# Reading the interface between a minibinder and ATP synthase subunit epsilon

The starting design is an 80-residue minibinder that lays three strands and its N-terminal loop against subunit epsilon of the F0F1 ATP synthase from Hahella.

Target sequence: MTPFTAILRDSDQELRIDDVVSFRCRDASGGFSLQARHADFLTLTESGLSQLMRGQGVQFLAATSGLLEFEKGVLYFSTRRFFIDADADIIQQRLMEWLANEKERRASSHVHLQHLEHELIRRLSRA

Starting design: MPPKNPRVLEPVDIEVAGRTYRARMVAFQDESDELVALGKAENEDGESVFANEDFESPEGIREVMIRLLREKLEALEARR

The two are predicted to dock like this:
């Protein structure tokens, strides 16, 4: 099988993966696979688990929804957060934990900021 | 889990340092119902930048994303 390169980006990192022979993921139309001779295209992926088949084995990609582009034999994937590992259960758990922590951080930041504003106002009023 | 209510935003050409970059952007609601936008701006040579951002409302998303992509393109061109 002719190999291709995948370039993965999220908010904090960029990772180049060589020697990919097949990539399987999902979008709104369902599951699909890419090989080196696939036509160029662009899609919005589902969050979840995808597979990169390499000559030396399978790696799994757990990611939030992202932009997937296959152009001139190179895969480009850009998302908010991804994890890659040979163990699918580990990275799926890491993605779920990241999503839960992100939701908690956002909710906690809003409550904390509102609380600090009320505390400051209360202290100034007592002076 | 599939993104909810995806919207493809109108593409735009962004010119920086004499080069033209086509910006393609999408907005959707994630698993937590948070409004998110992703964008990529790419020239004919395949040079590109990526931006993402969270939003509290749908108004002005396209304009903010264009500004973010332009800022990243300016940084890219400055390193040239």
């Amino acid at each position: 099988m002719t190999p291709f390169t995948a370039i993965l980006r999220d908010s904090d990192q960029e990772l180049r993966i060589d020697d990919v022979v097949s990539f399987r993921c999902r979008d709104a139309s369902g599951g699909f696979s890419l090989q080196a001779r696939h036509a160029d295209f662009l899609t919005l992926t589902e969050s979840g688990l995808s597979q990169l088949m390499r000559g030396q084995g399978v790696q799994f990609l757990a990611a939030t929804s992202g932009l997937l582009e296959f152009e001139k034999g190179v895969l480009y994937f850009s998302t908010r957060r991804f994890f890659i590992d040979a163990d699918a259960d580990i990275i799926q758990q890491r993605l779920m934990e990241w999503l839960a922590n992100e939701k908690e951080r956002r909710a906690s930041s809003h409550v904390h900021l509102q609380h600090l504003e009320h505390e400051l106002i209360r202290r100034l009023s007592r002076a | 889990m599939p993104p909810k209510n995806p919207r493809v935003l109108e593409p735009v050409d962004i010119e920086v340092a004499g080069r033209t970059y086509r910006a393609r952007m999408v907005a959707f609601q994630d698993e937590s119902d948070e409004l998110v936008a992703l964008g990529k701006a790419e020239n004919e040579d395949g040079e590109s930048v990526f931006a993402n951002e969270d939003f509290e409302s749908p108004e002005g998303i396209r304009e903010v994303m264009i500004r973010l992509l332009r800022e990243k393109l300016e940084a890219l061109e400055a390193r040239r």

Binder residues V26, F28 and L38 cover a largely nonpolar patch formed by target L44, S65, G66 and L67. Binder F50 rests on target S78 and T79, while the binder's N-terminus runs past target E46 and S47. All structures and binding effects described here are predicted, and none has been measured.

Every substitution is made in the binder, and each design is built on and compared with the best design so far.

## 1. L38S

Q: Binder L38, in strand 3, lies against target G66 and L67. What happens with a small, polar serine there?

A: The design is expected to be a much weaker binder, and it has no reliable modelled pose. Serine probably leaves the nonpolar patch uncovered.

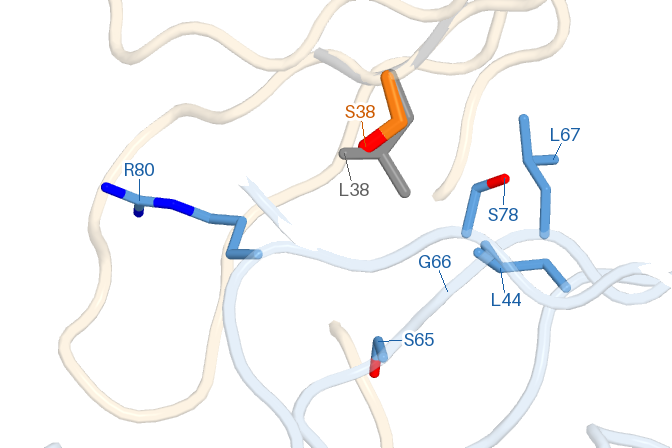
L38S is laid onto the earlier pose near target G66 and L67, with the old side chain gray, the new one orange and target residues blue. Each close-up shows one of several predicted models, with close polar atoms joined by dashes; the description keeps to bonds found in a majority of the models.

## 2. P3V

Q: In the N-terminal loop, binder P3 touches target L44 and E46. Can valine do the same job?

A: The substitution is predicted to be deleterious, and the binder's placement becomes uncertain. Valine is also nonpolar, so proline's ring shape or rigid backbone may be what matters.

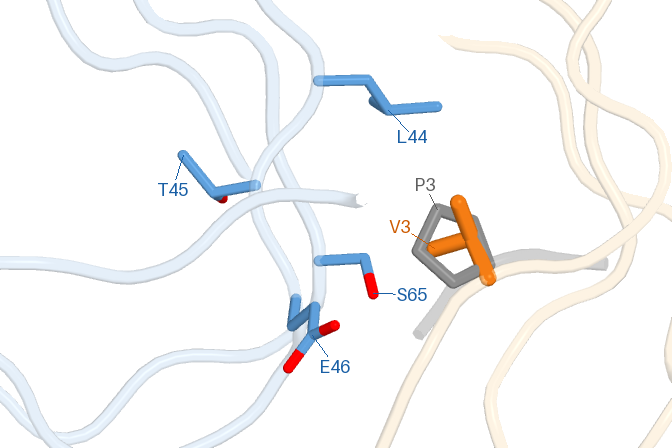
P3V is shown with target L44 and E46.

## 3. E31T

Q: Binder E31, in a loop, hydrogen-bonds to target S47. How does the shorter, neutral threonine fare?

A: By the model, this design is less likely to bind. No dependable pose shows why, though threonine branches next to the backbone and may fit this loop poorly.

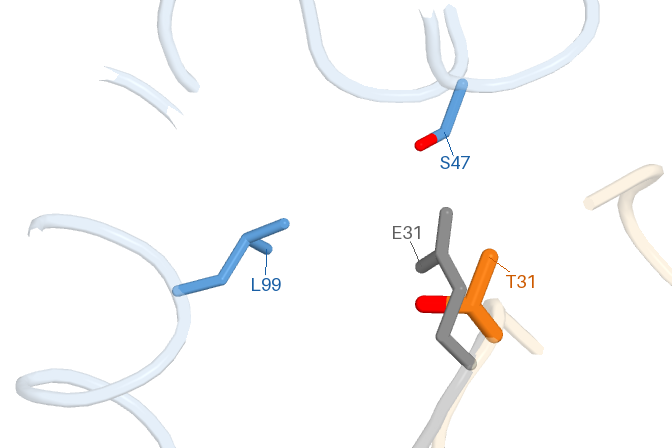
E31T appears beside target S47 and L99.

## 4. E42R

Q: Binder E42, in strand 3, sits near target E69 and E71, which share its negative charge. What does arginine change?

A: The result is expected to be a much stronger binder, and E42R is carried forward. R42 forms salt bridges with both glutamates and leans on target Y76, while binder S48 gains a backbone hydrogen bond to target R9. Turning repulsion into attraction is the likely cause.

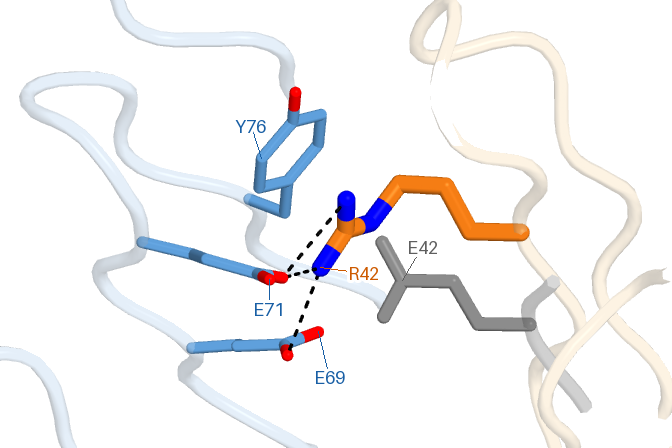
E42R is shown with target E69, E71 and Y76.

## 5. L38K

Q: Binder L38 now touches target R80 as well as G66 and L67. Can lysine's long chain stand in for it?

A: Lysine is predicted to be strongly deleterious, and no convincing pose emerges. It would probably bury a charge on nonpolar surface, close to the positive target R80.

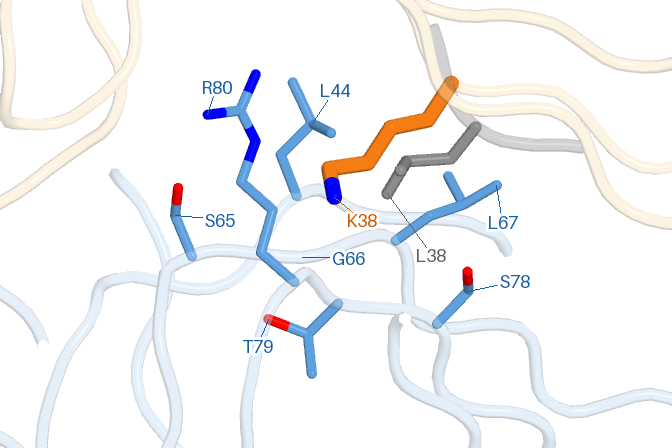
L38K is drawn among target G66, L67 and R80.

## 6. E34D

Q: Binder E34, in strand 3, rests against target helix residue R106. What if the acid is one carbon shorter?

A: The design is less likely to bind, by the model. Yet D34 keeps that contact and adds a salt bridge to R106, while binder V36 and D54 pack against target R80 and R106, respectively. The contacts do not explain this result.

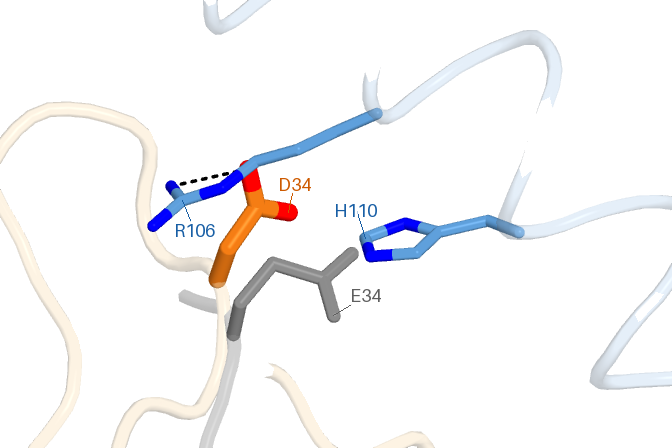
E34D appears with target R106 and H110.

## 7. E31I

Q: What if binder E31, the loop partner of target S47, becomes a nonpolar isoleucine?

A: A weaker binder is expected. I31 touches target L99 instead of S47, and despite some added packing elsewhere, binder D30 loses its salt bridge to target R106. Like threonine, isoleucine branches beside the backbone, which may disturb the loop.

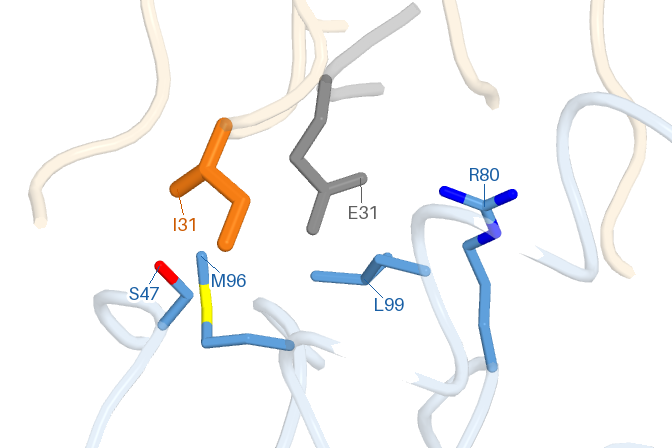
E31I is shown near target S47, R80 and L99.

## 8. D30Y

Q: Binder D30, in strand 2, forms salt bridges with target R80 and R106. How does tyrosine compare?

A: The model makes this design far less likely to bind. Y30 only packs against R80, although binder E34 takes up salt bridges to both arginines. Binder M1 loses a hydrogen bond to target S47, and binder L38 leaves target L67. A compact acid probably suits this positive site better than a bulky ring.

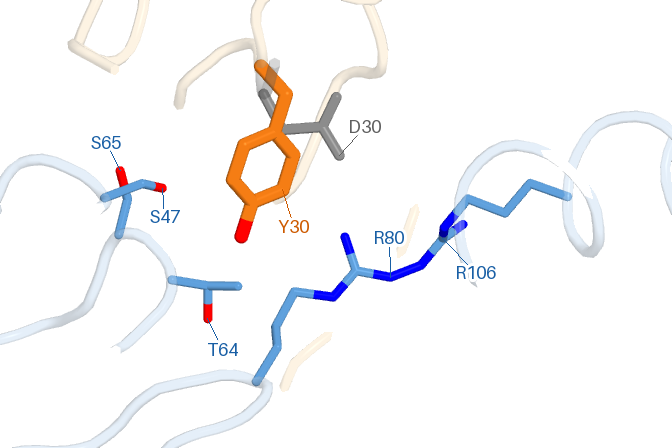
D30Y is drawn with target S47, R80 and R106.

## 9. L38I

Q: Binder L38 meets target G66, L67 and R80. Does a switch to its isomer, isoleucine, matter?

A: The substitution is predicted to be deleterious. I38 keeps G66 and L67 but no longer reaches R80, while binder F50 adds contact with target S11. The penalty is milder than with serine or lysine, suggesting that both nonpolar character and shape count.

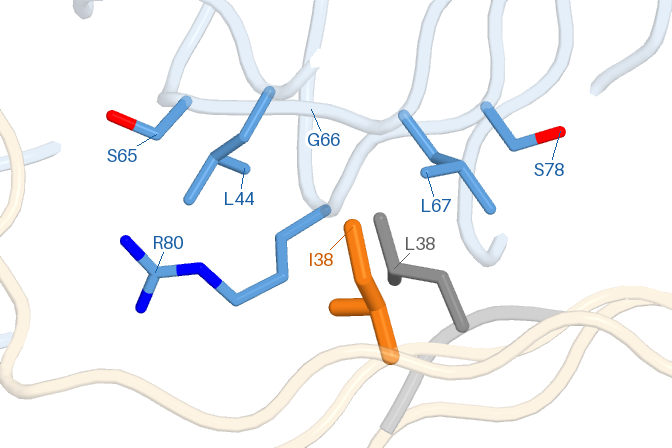
L38I appears among target G66, L67 and R80.

## 10. P3K

Q: Binder P3 sits against target L44 and E46. What does a positive lysine do beside that glutamate?

A: This design is expected to be a much weaker binder. K3 finds no lasting partner. Binder M1 and P2 lose their hold on target S47 and E46, although binder P6 reaches target L44. Proline probably keeps this whole segment in position.

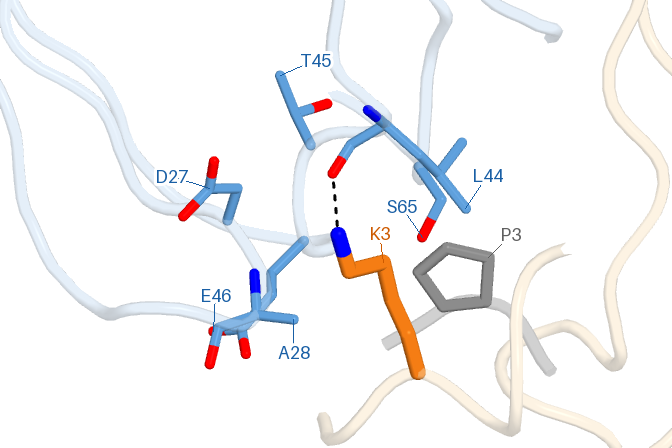
P3K is shown with target L44, T45 and E46.

## 11. F50K

Q: Binder F50, in strand 4, lies across target R9, D10, S78 and T79. Would lysine suit these polar neighbors?

A: Binding is far less likely, by the model, which cannot place the binder with confidence. Even polar residues offer carbon surfaces, and a flat ring probably covers them better than a flexible, charged chain.

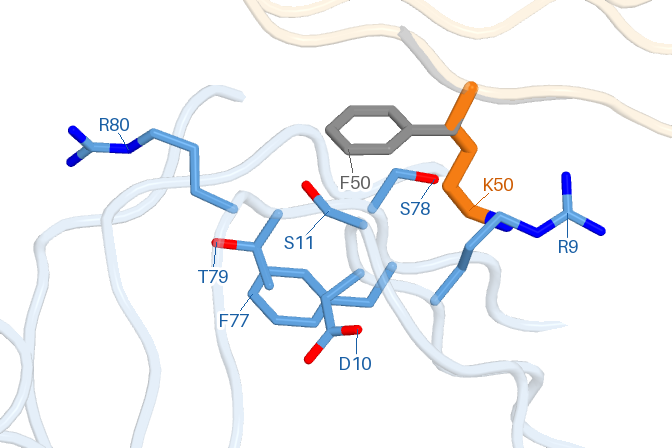
F50K is laid onto the earlier pose near target R9, D10, S78 and T79.

## 12. D54Q

Q: In the best design so far, binder D54 in strand 4 forms salt bridges with target R105 and R106. What follows from a neutral glutamine?

A: The substitution is predicted to be strongly deleterious. Q54 makes just a hydrogen bond to R106, and binder F50 loses contact with target R9. Glutamine seems to give up the salt bridges while offering too little in return.

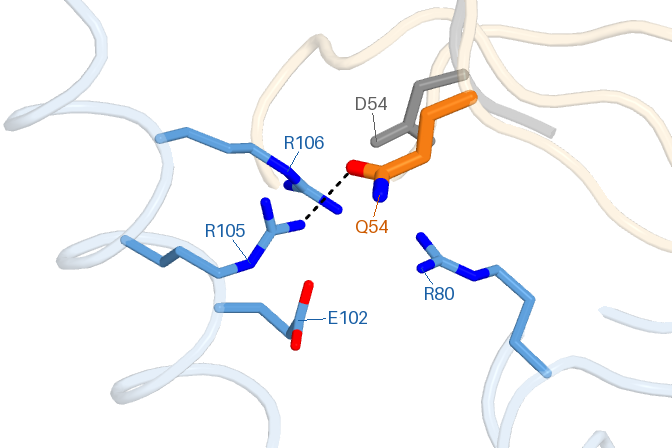
D54Q is drawn with target R105 and R106.

## 13. E31D

Q: Binder E31 hydrogen-bonds to target S47. What if the charge stays but the side chain shortens?

A: The effect is predicted to be neutral, so E31 stays. D31 keeps the bond to S47, and binder V36 gains contact with target R80. Exact length appears to matter little here.

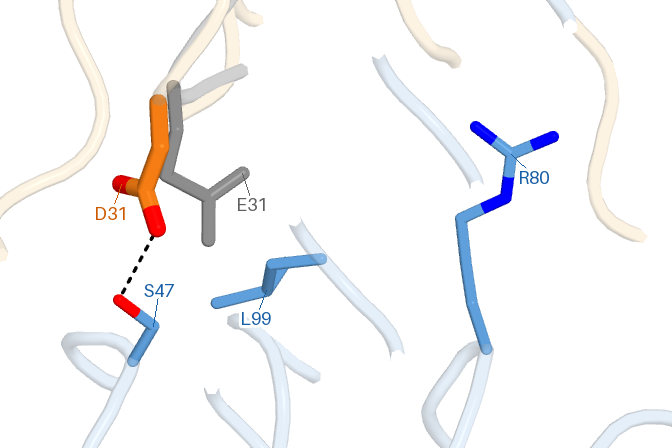
E31D appears beside target S47, R80 and L99.

## 14. S48D

Q: Binder S48, in strand 4, hydrogen-bonds to target R9 through both backbone and side chain. How does aspartate perform?

A: The design is about as likely to bind as before, by the model, and S48 is retained. D48 keeps the backbone bond and forms a salt bridge with R9. The cost of stripping water from the charges may cancel their attraction.

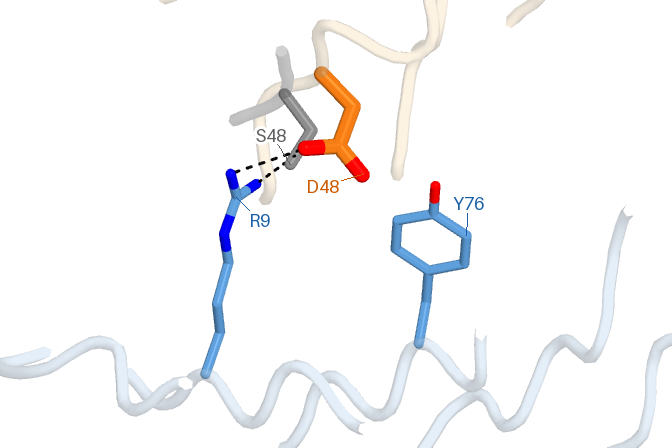
S48D is shown with target R9 and Y76.

## 15. D54Y

Q: Binder D54 pairs with the positive target R105 and R106. What happens when tyrosine takes its place?

A: A stronger binder is expected, and D54Y is carried forward. Y54 hydrogen-bonds to target R80 and E102 and lies against R106. Binder E31 gains contact with target L99 and binder E34 a salt bridge to target R106, though binder L38 loses target L67. Unlike glutamine, tyrosine may repay the lost charge with ring packing and a far-reaching hydroxyl.

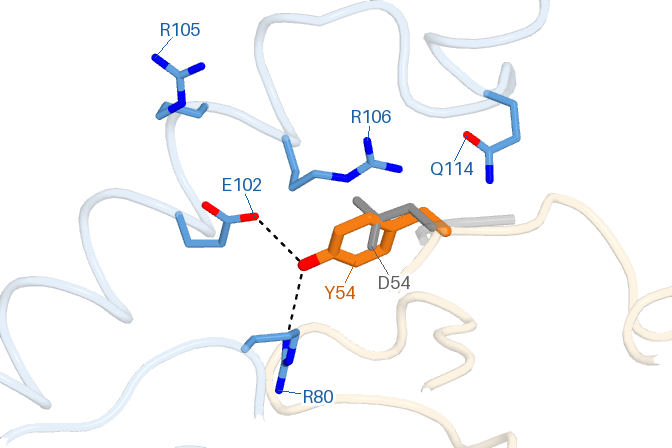
D54Y is drawn among target R80, E102 and R106.

## 16. V8F

Q: Binder V8, in a loop, has no consistent contact with the target. Does a larger phenylalanine make a difference?

A: The substitution is predicted to be beneficial and is carried forward. F8 settles onto target L42, T43 and L44, and binder L38 regains target L67. The ring probably extends the nonpolar interface across a gap that valine cannot span.

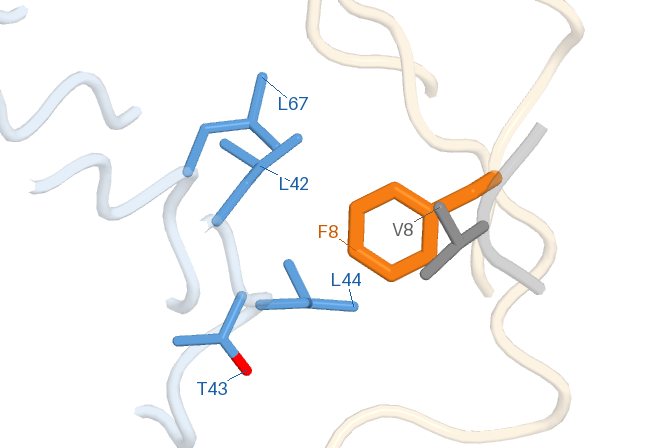
V8F appears with target L42, T43, L44 and L67.

## 17. E56D

Q: Binder loop residue E56 only grazes target H110. What does shortening it to aspartate do?

A: Neither a stronger nor a weaker binder is expected, so E56 stays. D56 lies near the similarly charged target E117, but this position may be too peripheral for that to matter.

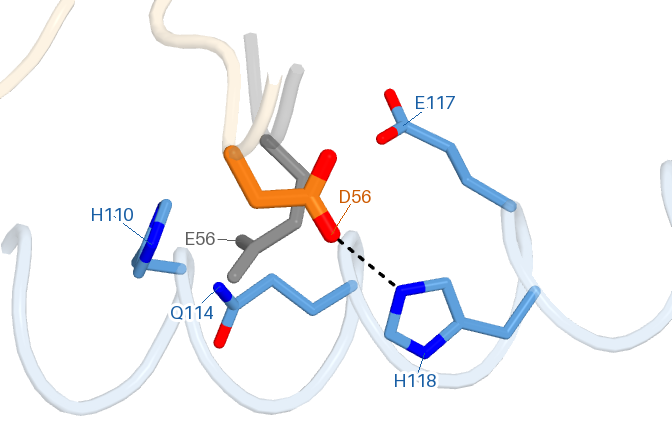
E56D is shown near target H110 and E117.

## 18. E31Q

Q: Binder E31 now touches target L99 and forms a salt bridge with target R80, besides bonding to target S47. What if glutamine removes its charge?

A: The substitution is predicted to be neutral and is not kept. Q31 retains only the L99 contact, and binder M1 loses a hydrogen bond to S47. New packing of binder V36 on target R80 and binder Y54 on target E102 may compensate.

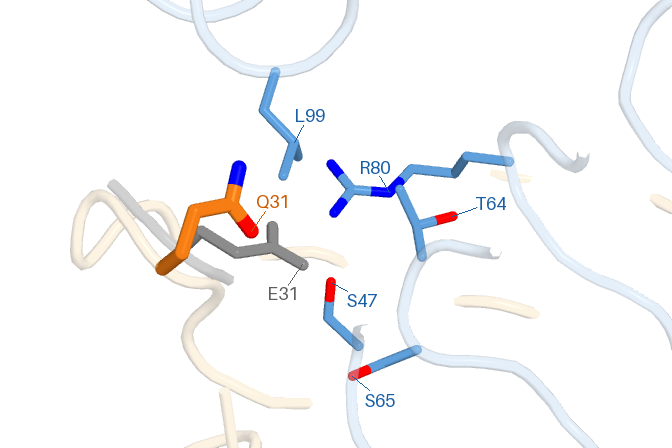
E31Q is drawn with target S47, R80 and L99.

## What this target wants from a binder

The best design overall is V8F+E42R+D54Y, which is expected to be a much stronger binder than the starting design.

Final design: MPPKNPRFLEPVDIEVAGRTYRARMVAFQDESDELVALGKARNEDGESVFANEYFESPEGIREVMIRLLREKLEALEARR

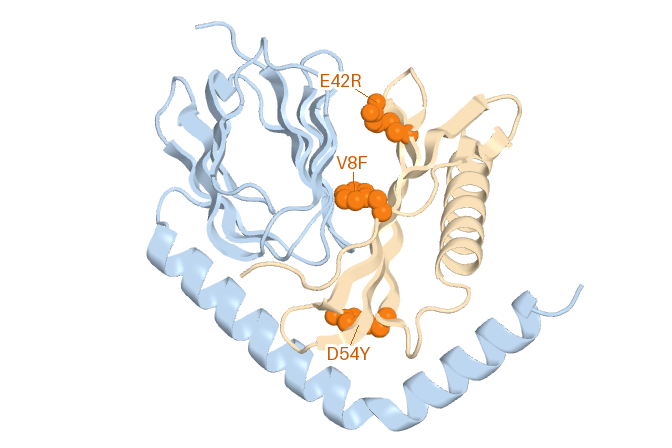
The whole final complex shows the target in pale blue and the binder in pale orange, with the side chains of V8F+E42R+D54Y as orange spheres.

The predictions favor well-fitted nonpolar cover for target L42, L44 and L67, supplied by binder F8, V26, F28 and L38. They also favor proline at binder position 3 and a phenylalanine ring at 50.

Around this core, they favor arginine at binder position 42, facing target E69 and E71, and aspartate at 30, facing target R80. Along the target helix, tyrosine is preferred at binder position 54 and glutamate over aspartate at 34. Binder position 31 accepts glutamate, aspartate or glutamine, while 48 and 56 tolerate aspartate without predicted gain.

The predictions argue against serine, lysine or even isoleucine at binder position 38, lysine at 3 or 50, and side chains branched beside the backbone at 3 or 31. They likewise disfavor tyrosine at 30, glutamine at 54 and glutamate at 42, opposite the target's acidic pair.